# Mutations in a minibinder against a bacterial 4'-phosphopantetheinyl transferase domain-containing protein

Target sequence: MDGSRRELIGLGHDLQLISELEVASSLREPDVFFTRGELRHFESKVSPLESMAGAFAAKEALFKAIPAADETWFWTDAELVHDHHGAPRFRTHGALAGHLARHRLRVSVSLSHSGGFVSAVVMVTGRTSALTRFFDTTNRAVRRVFRRIPADPAGAPQ

Starting binder: MEKEYEFHVHELPDGRLLLIAYDVETGEAAAAVSIPANPPDPEEAIQRAIEKILAYLERKAREQ

A model of the two together, with the target as the first chain:
Amino acid sequence: MDGSRRELIGLGHDLQLISELEVASSLREPDVFFTRGELRHFESKVSPLESMAGAFAAKEALFKAIPAADETWFWTDAELVHDHHGAPRFRTHGALAGHLARHRLRVSVSLSHSGGFVSAVVMVTGRTSALTRFFDTTNRAVRRVFRRIPADPAGAPQ
Amino acid sequence: MEKEYEFHVHELPDGRLLLIAYDVETGEAAAAVSIPANPPDPEEAIQRAIEKILAYLERKAREQ
Repeated sequence: MDGSRRELIGLGHDLQLISELEVASSLREPDVFFTRGELRHFESKVSPLESMAGAFAAKEALFKAIPAADETWFWTDAELVHDHHGAPRFRTHGALAGHLARHRLRVSVSLSHSGGFVSAVVMVTGRTSALTRFFDTTNRAVRRVFRRIPADPAGAPQ
Repeated sequence: MEKEYEFHVHELPDGRLLLIAYDVETGEAAAAVSIPANPPDPEEAIQRAIEKILAYLERKAREQ
């Protein structure tokens, strides 16, 4: 995997008013929007509602960022977890995980809290395999040379 | 045997659709999916999402 050839594939943002989620009872039903692990994590925090709003905004931003016109995603397949520094990360499951793997996509998330709002930004990057990039470049170069040699004025070289 | 589900479709401001399946007997949500914005055929996208949810719920029921 060559990280030096990553391209921005998608960018998603979501801004969530924390208090709007207080009355949404279906958000607390297990394995609907959030995994049981996520729900336990929210309840362990000083502000469970703020923690839940962060995860909600993160998933919304992710779903906006992924270029998948014919795919639907279970909310629980985009699990938000935290590393030792408290930084959010996605752990993906099911069809979502398969999609990311097939298209060699990486997902990054950042959260910010202020003024009763949570903001989430999700960046989706993809890498083009060296072989795939080589084929694209070679294919274009071959077509340009082919047109110039047979005196194709409409295809003048660049 | 088979459970009945009621599907609610919510259109979001950015054009995404949120589909929630509710268990008819309990009234509780059982699954939620996000459908990407501006699908070429929204009715087909909803139907495919319904089928995906039903398959998921059937599998979940067998694991219990």

All structures and outcomes were computed predictions, with nothing measured in a laboratory.

## The second strand and the helix

The first candidate combined Arg16→Lys in the binder's second strand with Ala31→Val in its third. Arg16 had formed a salt bridge with target Glu60 and rested against Phe63 and the like-charged Lys64, while Ala31 had grazed target Val32 and Phe74. The pair was predicted to disfavor binding, and the starting design remained the incumbent. No reliable placement on the target emerged. Lysine may have been a poor substitute for arginine's broad, flat tip, but the valine could also have been responsible.

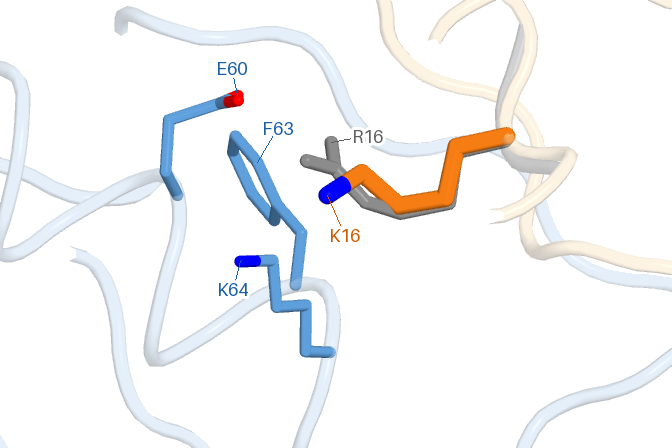
Arg16→Lys overlaid on the earlier pose, with the old side chain gray, the new one orange and target Glu60, Phe63 and Lys64 blue. The close-ups each come from a single predicted structure, whose polar contacts are dashed; the description keeps to bonds found in a majority of the models.

Glu28→Lys in a binder loop came with Lys52→Met in the helix. Glu28 had lain against target Glu29; Lys52 had touched target Phe74 and hydrogen-bonded to the Thr72 backbone. The expectation was much stronger binding, and this candidate became the incumbent. Lys28 stayed against target Glu29, and Met52 packed against target Thr72 and Phe74. Relief of repulsion between two acids and a nonpolar neighbor for the aromatic ring were both plausible causes, though neither was isolated.

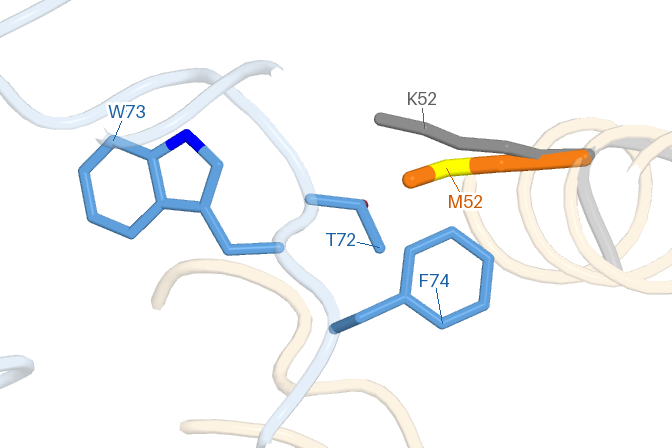
Lys52→Met beside target Thr72, Trp73 and Phe74, with the old binder overlaid on the new pose.

## The third strand and its surroundings

Ser34→Phe changed a third-strand residue that had touched target Phe63 and paired, backbone to backbone, with Trp73. Predicted binding went down sharply. Phe34 kept both interactions and reached target Trp75, but the binder shifted, suggesting that the ring was too bulky for this spot.

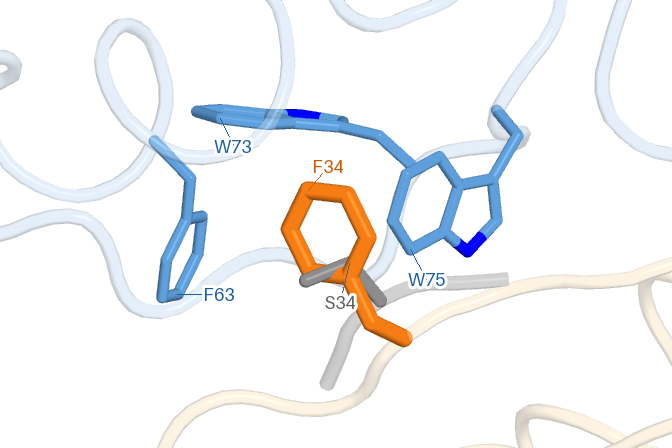
Ser34→Phe with target Phe63, Trp73 and Trp75.

Glu11→Lys in the first strand accompanied Ile35→Thr in the third. Glu11 had made no steady target contact, and Ile35 had only brushed target Thr72. Together, the mutations strongly disfavored modelled binding, and the binder's position became uncertain. Such sparse original contacts did not explain the loss.

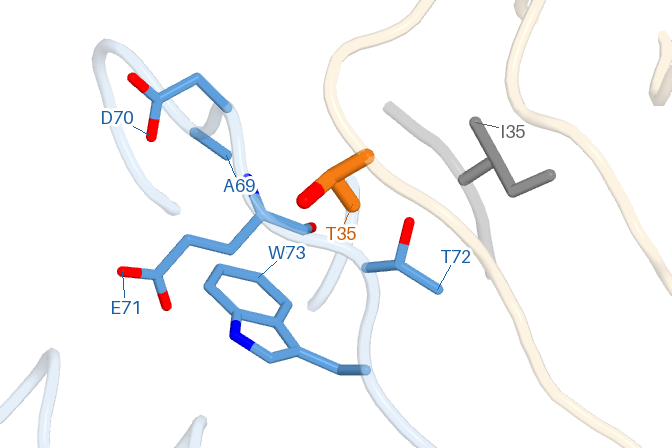
Ile35→Thr overlaid on the earlier pose, near target Ala69 through Trp73.

Another candidate carried Ala29→His and Ile35→Leu. Ala29, in a binder loop, had nestled against target Ser26 and Val32, while Ile35 had skimmed target Thr72. The prediction was for much weaker binding. His29 added hydrogen bonds to target Glu29 and Leu35 settled on target Thr72, but the binder moved, separating its Arg16 from target Phe63 and its Lys28 from target Glu29. The new contacts apparently did not repay that displacement.

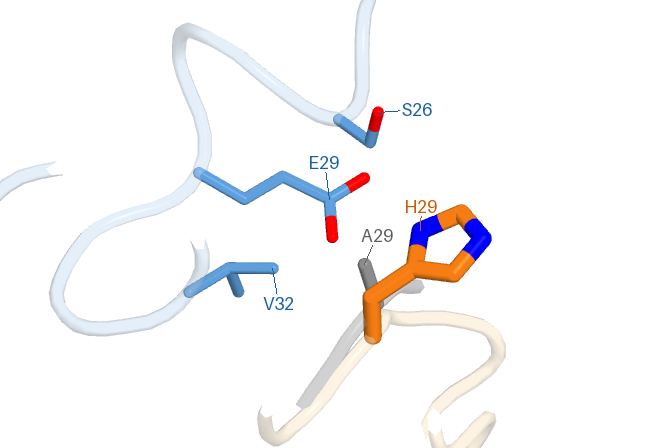
Ala29→His with target Ser26, Glu29 and Val32.

Ser34→Ala, at the position facing target Phe63 and Trp73, was paired with Glu43→Trp, at a helix position without a steady partner. Computed binding fell steeply. Trp43 found no partner either, and Ala34 traded target Phe63 for Trp75. In the shifted complex, binder Ala32 lost its backbone hydrogen bond with target Trp75, and binder Ile20 left target Phe33. Loosened strand pairing may have contributed.

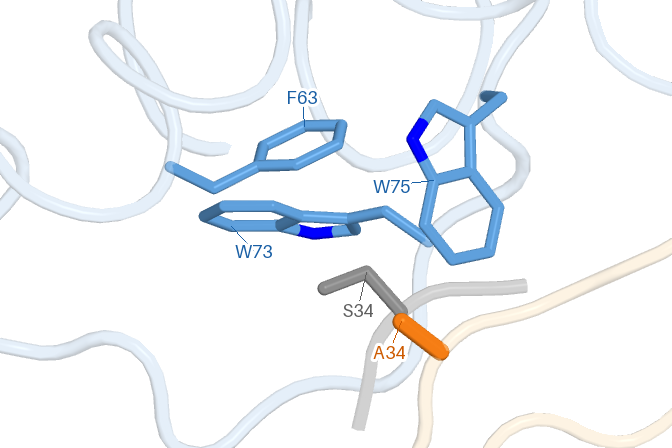
Ser34→Ala with target Phe63, Trp73 and Trp75.

## The helix and the flanking loops

Ala49→Thr enlarged a helix residue that had only just reached target Thr72. This mutation was predicted to disfavor binding heavily. Thr49 made no closer contact, and the binder shifted: its Ser34 gained a hydrogen bond to target Trp75 but left Phe63, and its Pro36 left target Asp70. A branched side chain may have disturbed how the helix was seated.

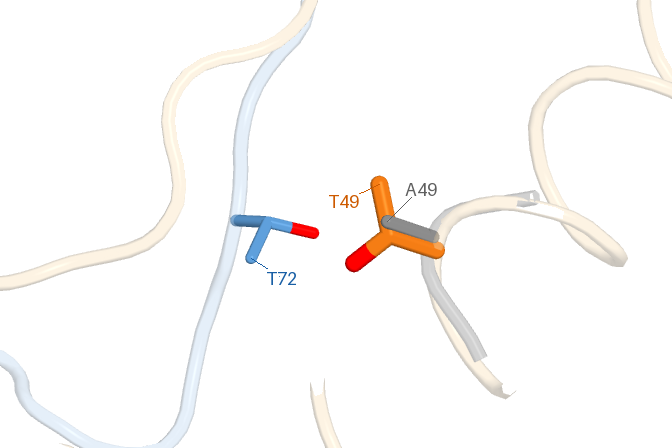
Ala49→Thr near target Thr72, with the old binder overlaid on the new pose.

Ala29→Ile and Met52→Thr altered the loop contact with target Ser26 and Val32 and the helix contact with target Thr72 and Phe74. Binding was expected to weaken greatly, and no dependable arrangement of the complex was found. Isoleucine may have crowded the loop, or threonine may have been too short to cover the target's Phe74 ring.

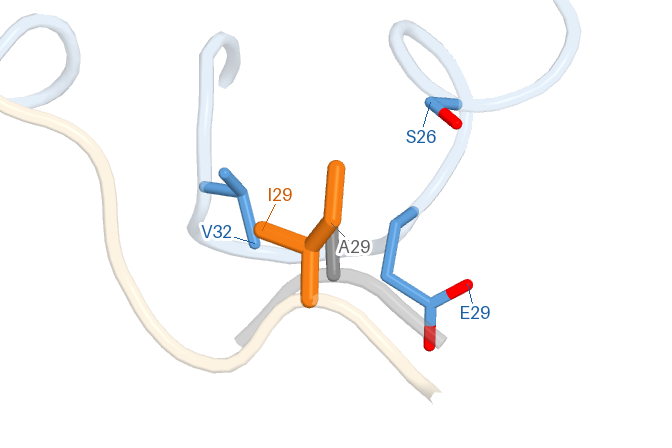
Ala29→Ile with target Ser26, Glu29 and Val32.

Pro36→Tyr changed the loop after the third strand, where proline had leaned on target Ala69, Asp70 and Glu71. Predicted binding went up, and the mutation was carried forward. With the binder repositioned, Tyr36 lay against target Asp70 and Glu71 and formed a backbone hydrogen bond with the latter. Unlike proline, tyrosine has a backbone NH, a freer main chain and a broad aromatic face, any of which could have improved the fit to this target loop.

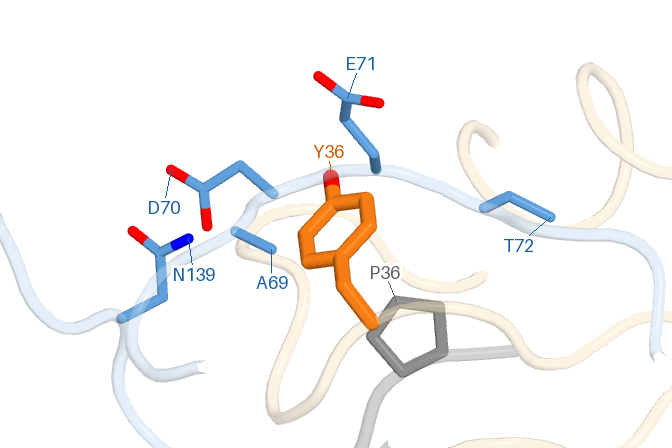
Pro36→Tyr with target Ala69 through Thr72 and Asn139.

## Across the face of the sheet

Glu11→Arg was combined with Ile20→Tyr in the second strand. In the incumbent, Glu11 had faintly touched target Val142, and Ile20 had rested on target Phe33. The combination disfavored computed binding. Arg11 merely grazed target Thr138, Asn139 and Arg140, and Tyr20 held no steady contact. Losing the hydrophobic contact with target Phe33 was a plausible cause.

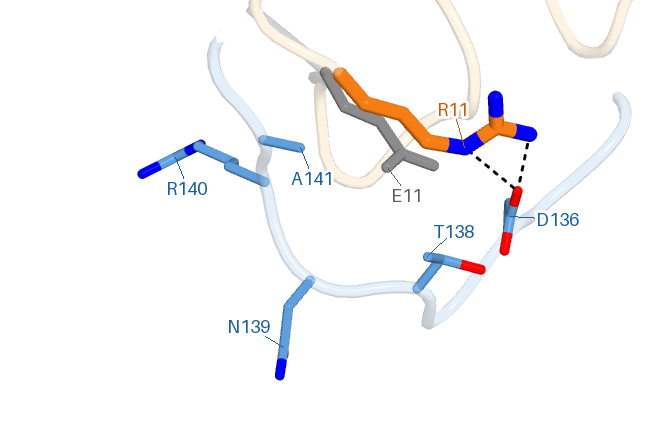
Glu11→Arg near target Thr138, Asn139 and Arg140, with the old binder overlaid on the new pose.

Leu12→Lys in the first strand came with Ser34→Asn. Leu12 had scarcely reached target Glu60, while Ser34 had contacted target Phe63 and the Trp73 backbone. The forecast was stronger binding, and both mutations joined the incumbent. Lys12 formed a salt bridge with target Glu60, and Asn34 preserved serine's contacts. The new charge pair probably helped, although it was not tested alone. The binder also shifted and its Tyr36 lost the hydrogen bond to target Glu71, so that bond seemed dispensable.

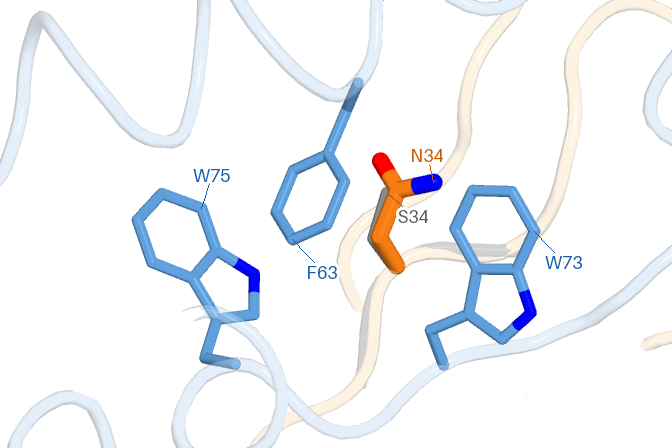
Ser34→Asn with target Phe63, Trp73 and Trp75.

Ala31→Asn and Ile35→Trp enlarged third-strand residues that had lightly touched target Val32 and Thr72, respectively. Modelled binding dropped markedly. Asn31 met target Phe74, and Trp35 both contacted and hydrogen-bonded to target Thr72. However, the binder moved and its Arg16 came off target Phe63, again suggesting that added contacts had come at the expense of the existing fit.

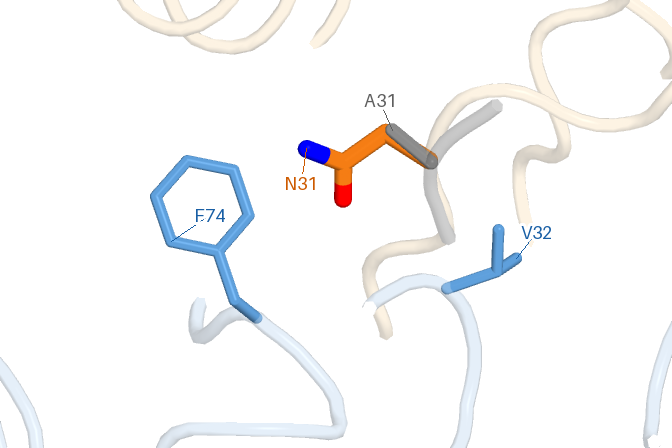
Ala31→Asn with target Val32 and Phe74.

Leu18→Phe was tried alongside Asn34→Thr. Leu18, in the second strand, had sat against target Phe33 and Trp75, and Asn34 against target Phe63 and Trp73. These interface mutations were predicted to disfavor binding. Both residues kept their partners in a shifted pose, and binder Tyr36 regained its backbone bond with target Glu71. The contacts left the decline unexplained.

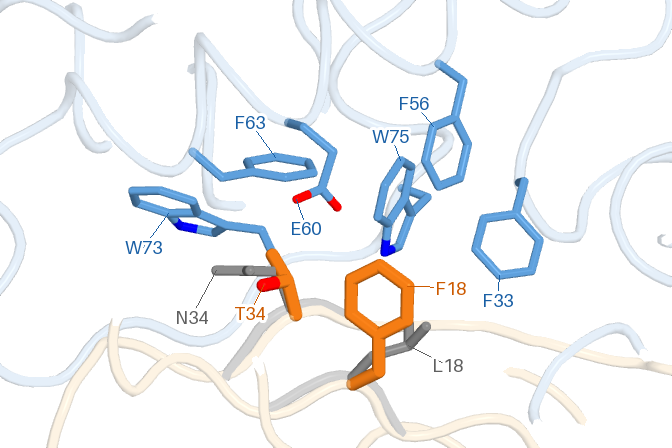
Asn34→Thr and Leu18→Phe among target Phe33, Phe63, Trp73 and Trp75, with the old binder overlaid on the new pose.

Ile20→Asn and Ala49→Leu replaced a residue resting on target Phe33 and one bordering target Thr72. The expected result was far weaker binding, and the binder could not be placed with confidence. Polar asparagine probably suited the aromatic ring poorly, while leucine, like threonine earlier, may have been too large for position 49.

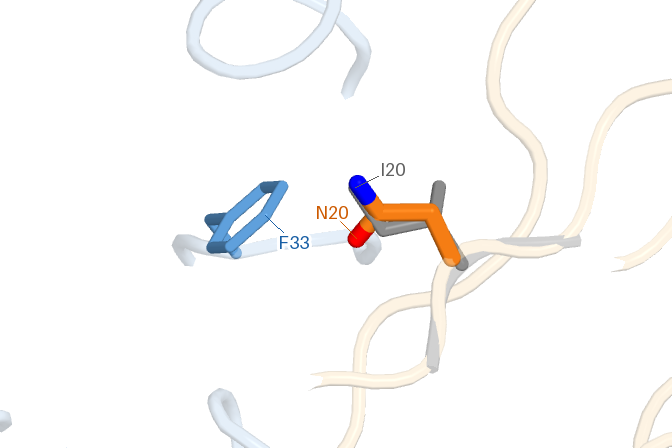
Ile20→Asn overlaid on the earlier pose, beside target Phe33.

## The charged rim and the aromatic center

Asp14→Asn and Tyr36→Lys both lay in binder loops. Asp14 had brushed target Lys64, and Tyr36 had covered target Ala69, Asp70 and Glu71. Predicted binding went down substantially. Asn14 remained marginal, and Lys36 lost contact with target Glu71 as the binder shifted. Despite the nearby acids, a positive charge seemed no replacement for the ring, though removing an acid near target Lys64 may also have mattered.

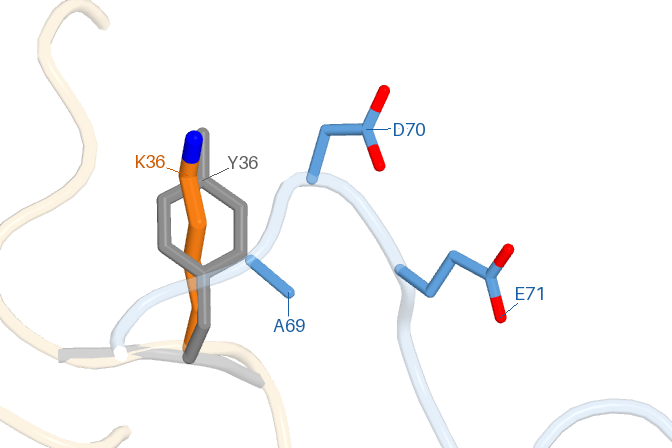
Tyr36→Lys beside target Ala69, Asp70 and Glu71, with the old binder overlaid on the new pose.

Lys12→His and Asn34→Leu changed a salt-bridge partner of target Glu60 and a neighbor of target Phe63 and Trp73. The pair greatly disfavored modelled binding. His12 hardly reached the acid, and although Leu34 kept its partners, binder Arg16 and Ala32 lost their packing against target Phe63 and Trp75, respectively. Histidine is mostly uncharged at neutral pH, so the missing salt bridge was one likely cost.

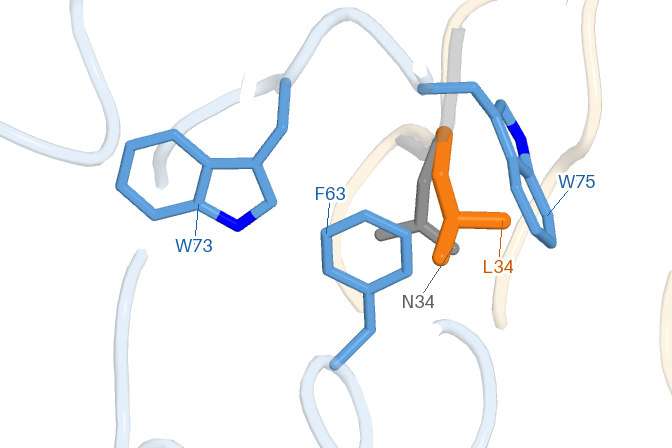
Asn34→Leu beside target Phe63, Trp73 and Trp75, with the old binder overlaid on the new pose.

Lys12→Ala came with Ala32→Trp. Lys12 had paired with target Glu60, while Ala32, in the third strand, had fitted against target Val32, Phe33 and Trp75 and bonded to the Trp75 backbone. The estimate was much weaker binding. Trp32 retained those contacts and added target Leu27, but binder Leu18 came away from target Phe33 and Trp75, and Ala12 had no steady partner. The large indole probably wedged the surfaces apart, compounding the loss of the salt bridge.

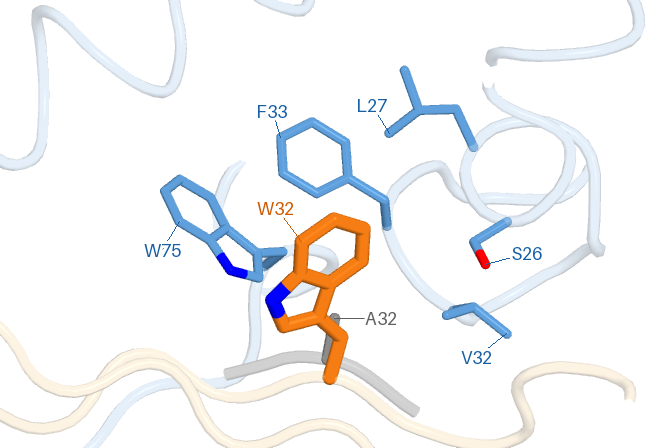
Ala32→Trp with target Ser26, Leu27, Val32, Phe33 and Trp75.

Arg16→Trp and Ala29→Lys replaced the arginine that had engaged target Glu60 and Phe63 and the alanine beside target Ser26 and Val32. Computed binding fell sharply. Trp16 lay against target Phe63 and Trp73 without a salt bridge, and Lys29 hydrogen-bonded to target Ser26 and reached Phe33. Binder Ile20 and Ala32 lost their packing against target Phe33 and Trp75, respectively. Either the missing charge pair or crowding at position 29 could have been responsible.

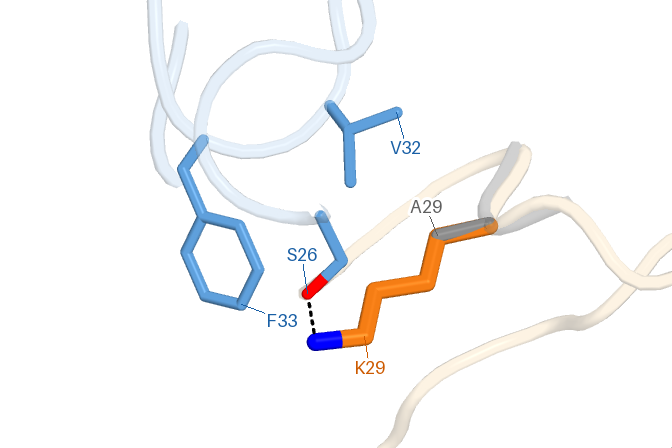
Ala29→Lys beside target Ser26, Val32 and Phe33, with the old binder overlaid on the new pose.

## The whole interface

The best design carried Leu12→Lys, Glu28→Lys, Ser34→Asn, Pro36→Tyr and Lys52→Met. Its interface was confidently modelled, and its predicted binding was far better than that of the starting design.

Final binder: MEKEYEFHVHEKPDGRLLLIAYDVETGKAAAAVNIYANPPDPEEAIQRAIEMILAYLERKAREQ

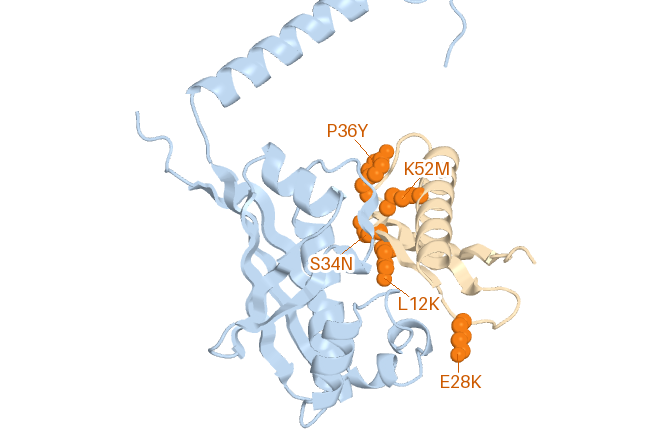
The final complex, with the target pale blue, the binder pale orange and side chains that differ from the start as orange spheres.

The predictions favored a binder whose third strand paired with the backbone of target Trp73 and Trp75, using a small alanine at position 32 and a compact polar residue, asparagine or serine, at 34. Hydrophobic side chains surrounded this pairing: binder Leu18 and Ile20 against target Phe33, and binder Val33, Met52 and Tyr56 against target Phe74. Val33 and Tyr56 were never varied. At the rim, the favored design placed positive Lys12 and Arg16 at target Glu60, Lys28 beside target Glu29, and aromatic Tyr36 along target Ala69 to Glu71.

The predictions disfavored enlarging binder alanines 29, 31, 32 and 49, placing a bulky hydrophobic residue at 34, replacing Ile20 or Ile35, and giving up a salt bridge to target Glu60. Most of these lessons came from paired mutations and remained tentative; only Ser34→Phe, Ala49→Thr and Pro36→Tyr were tested alone. Overall, candidates that gained contacts while dislodging the binder from the target's aromatic residues were predicted to fare poorly.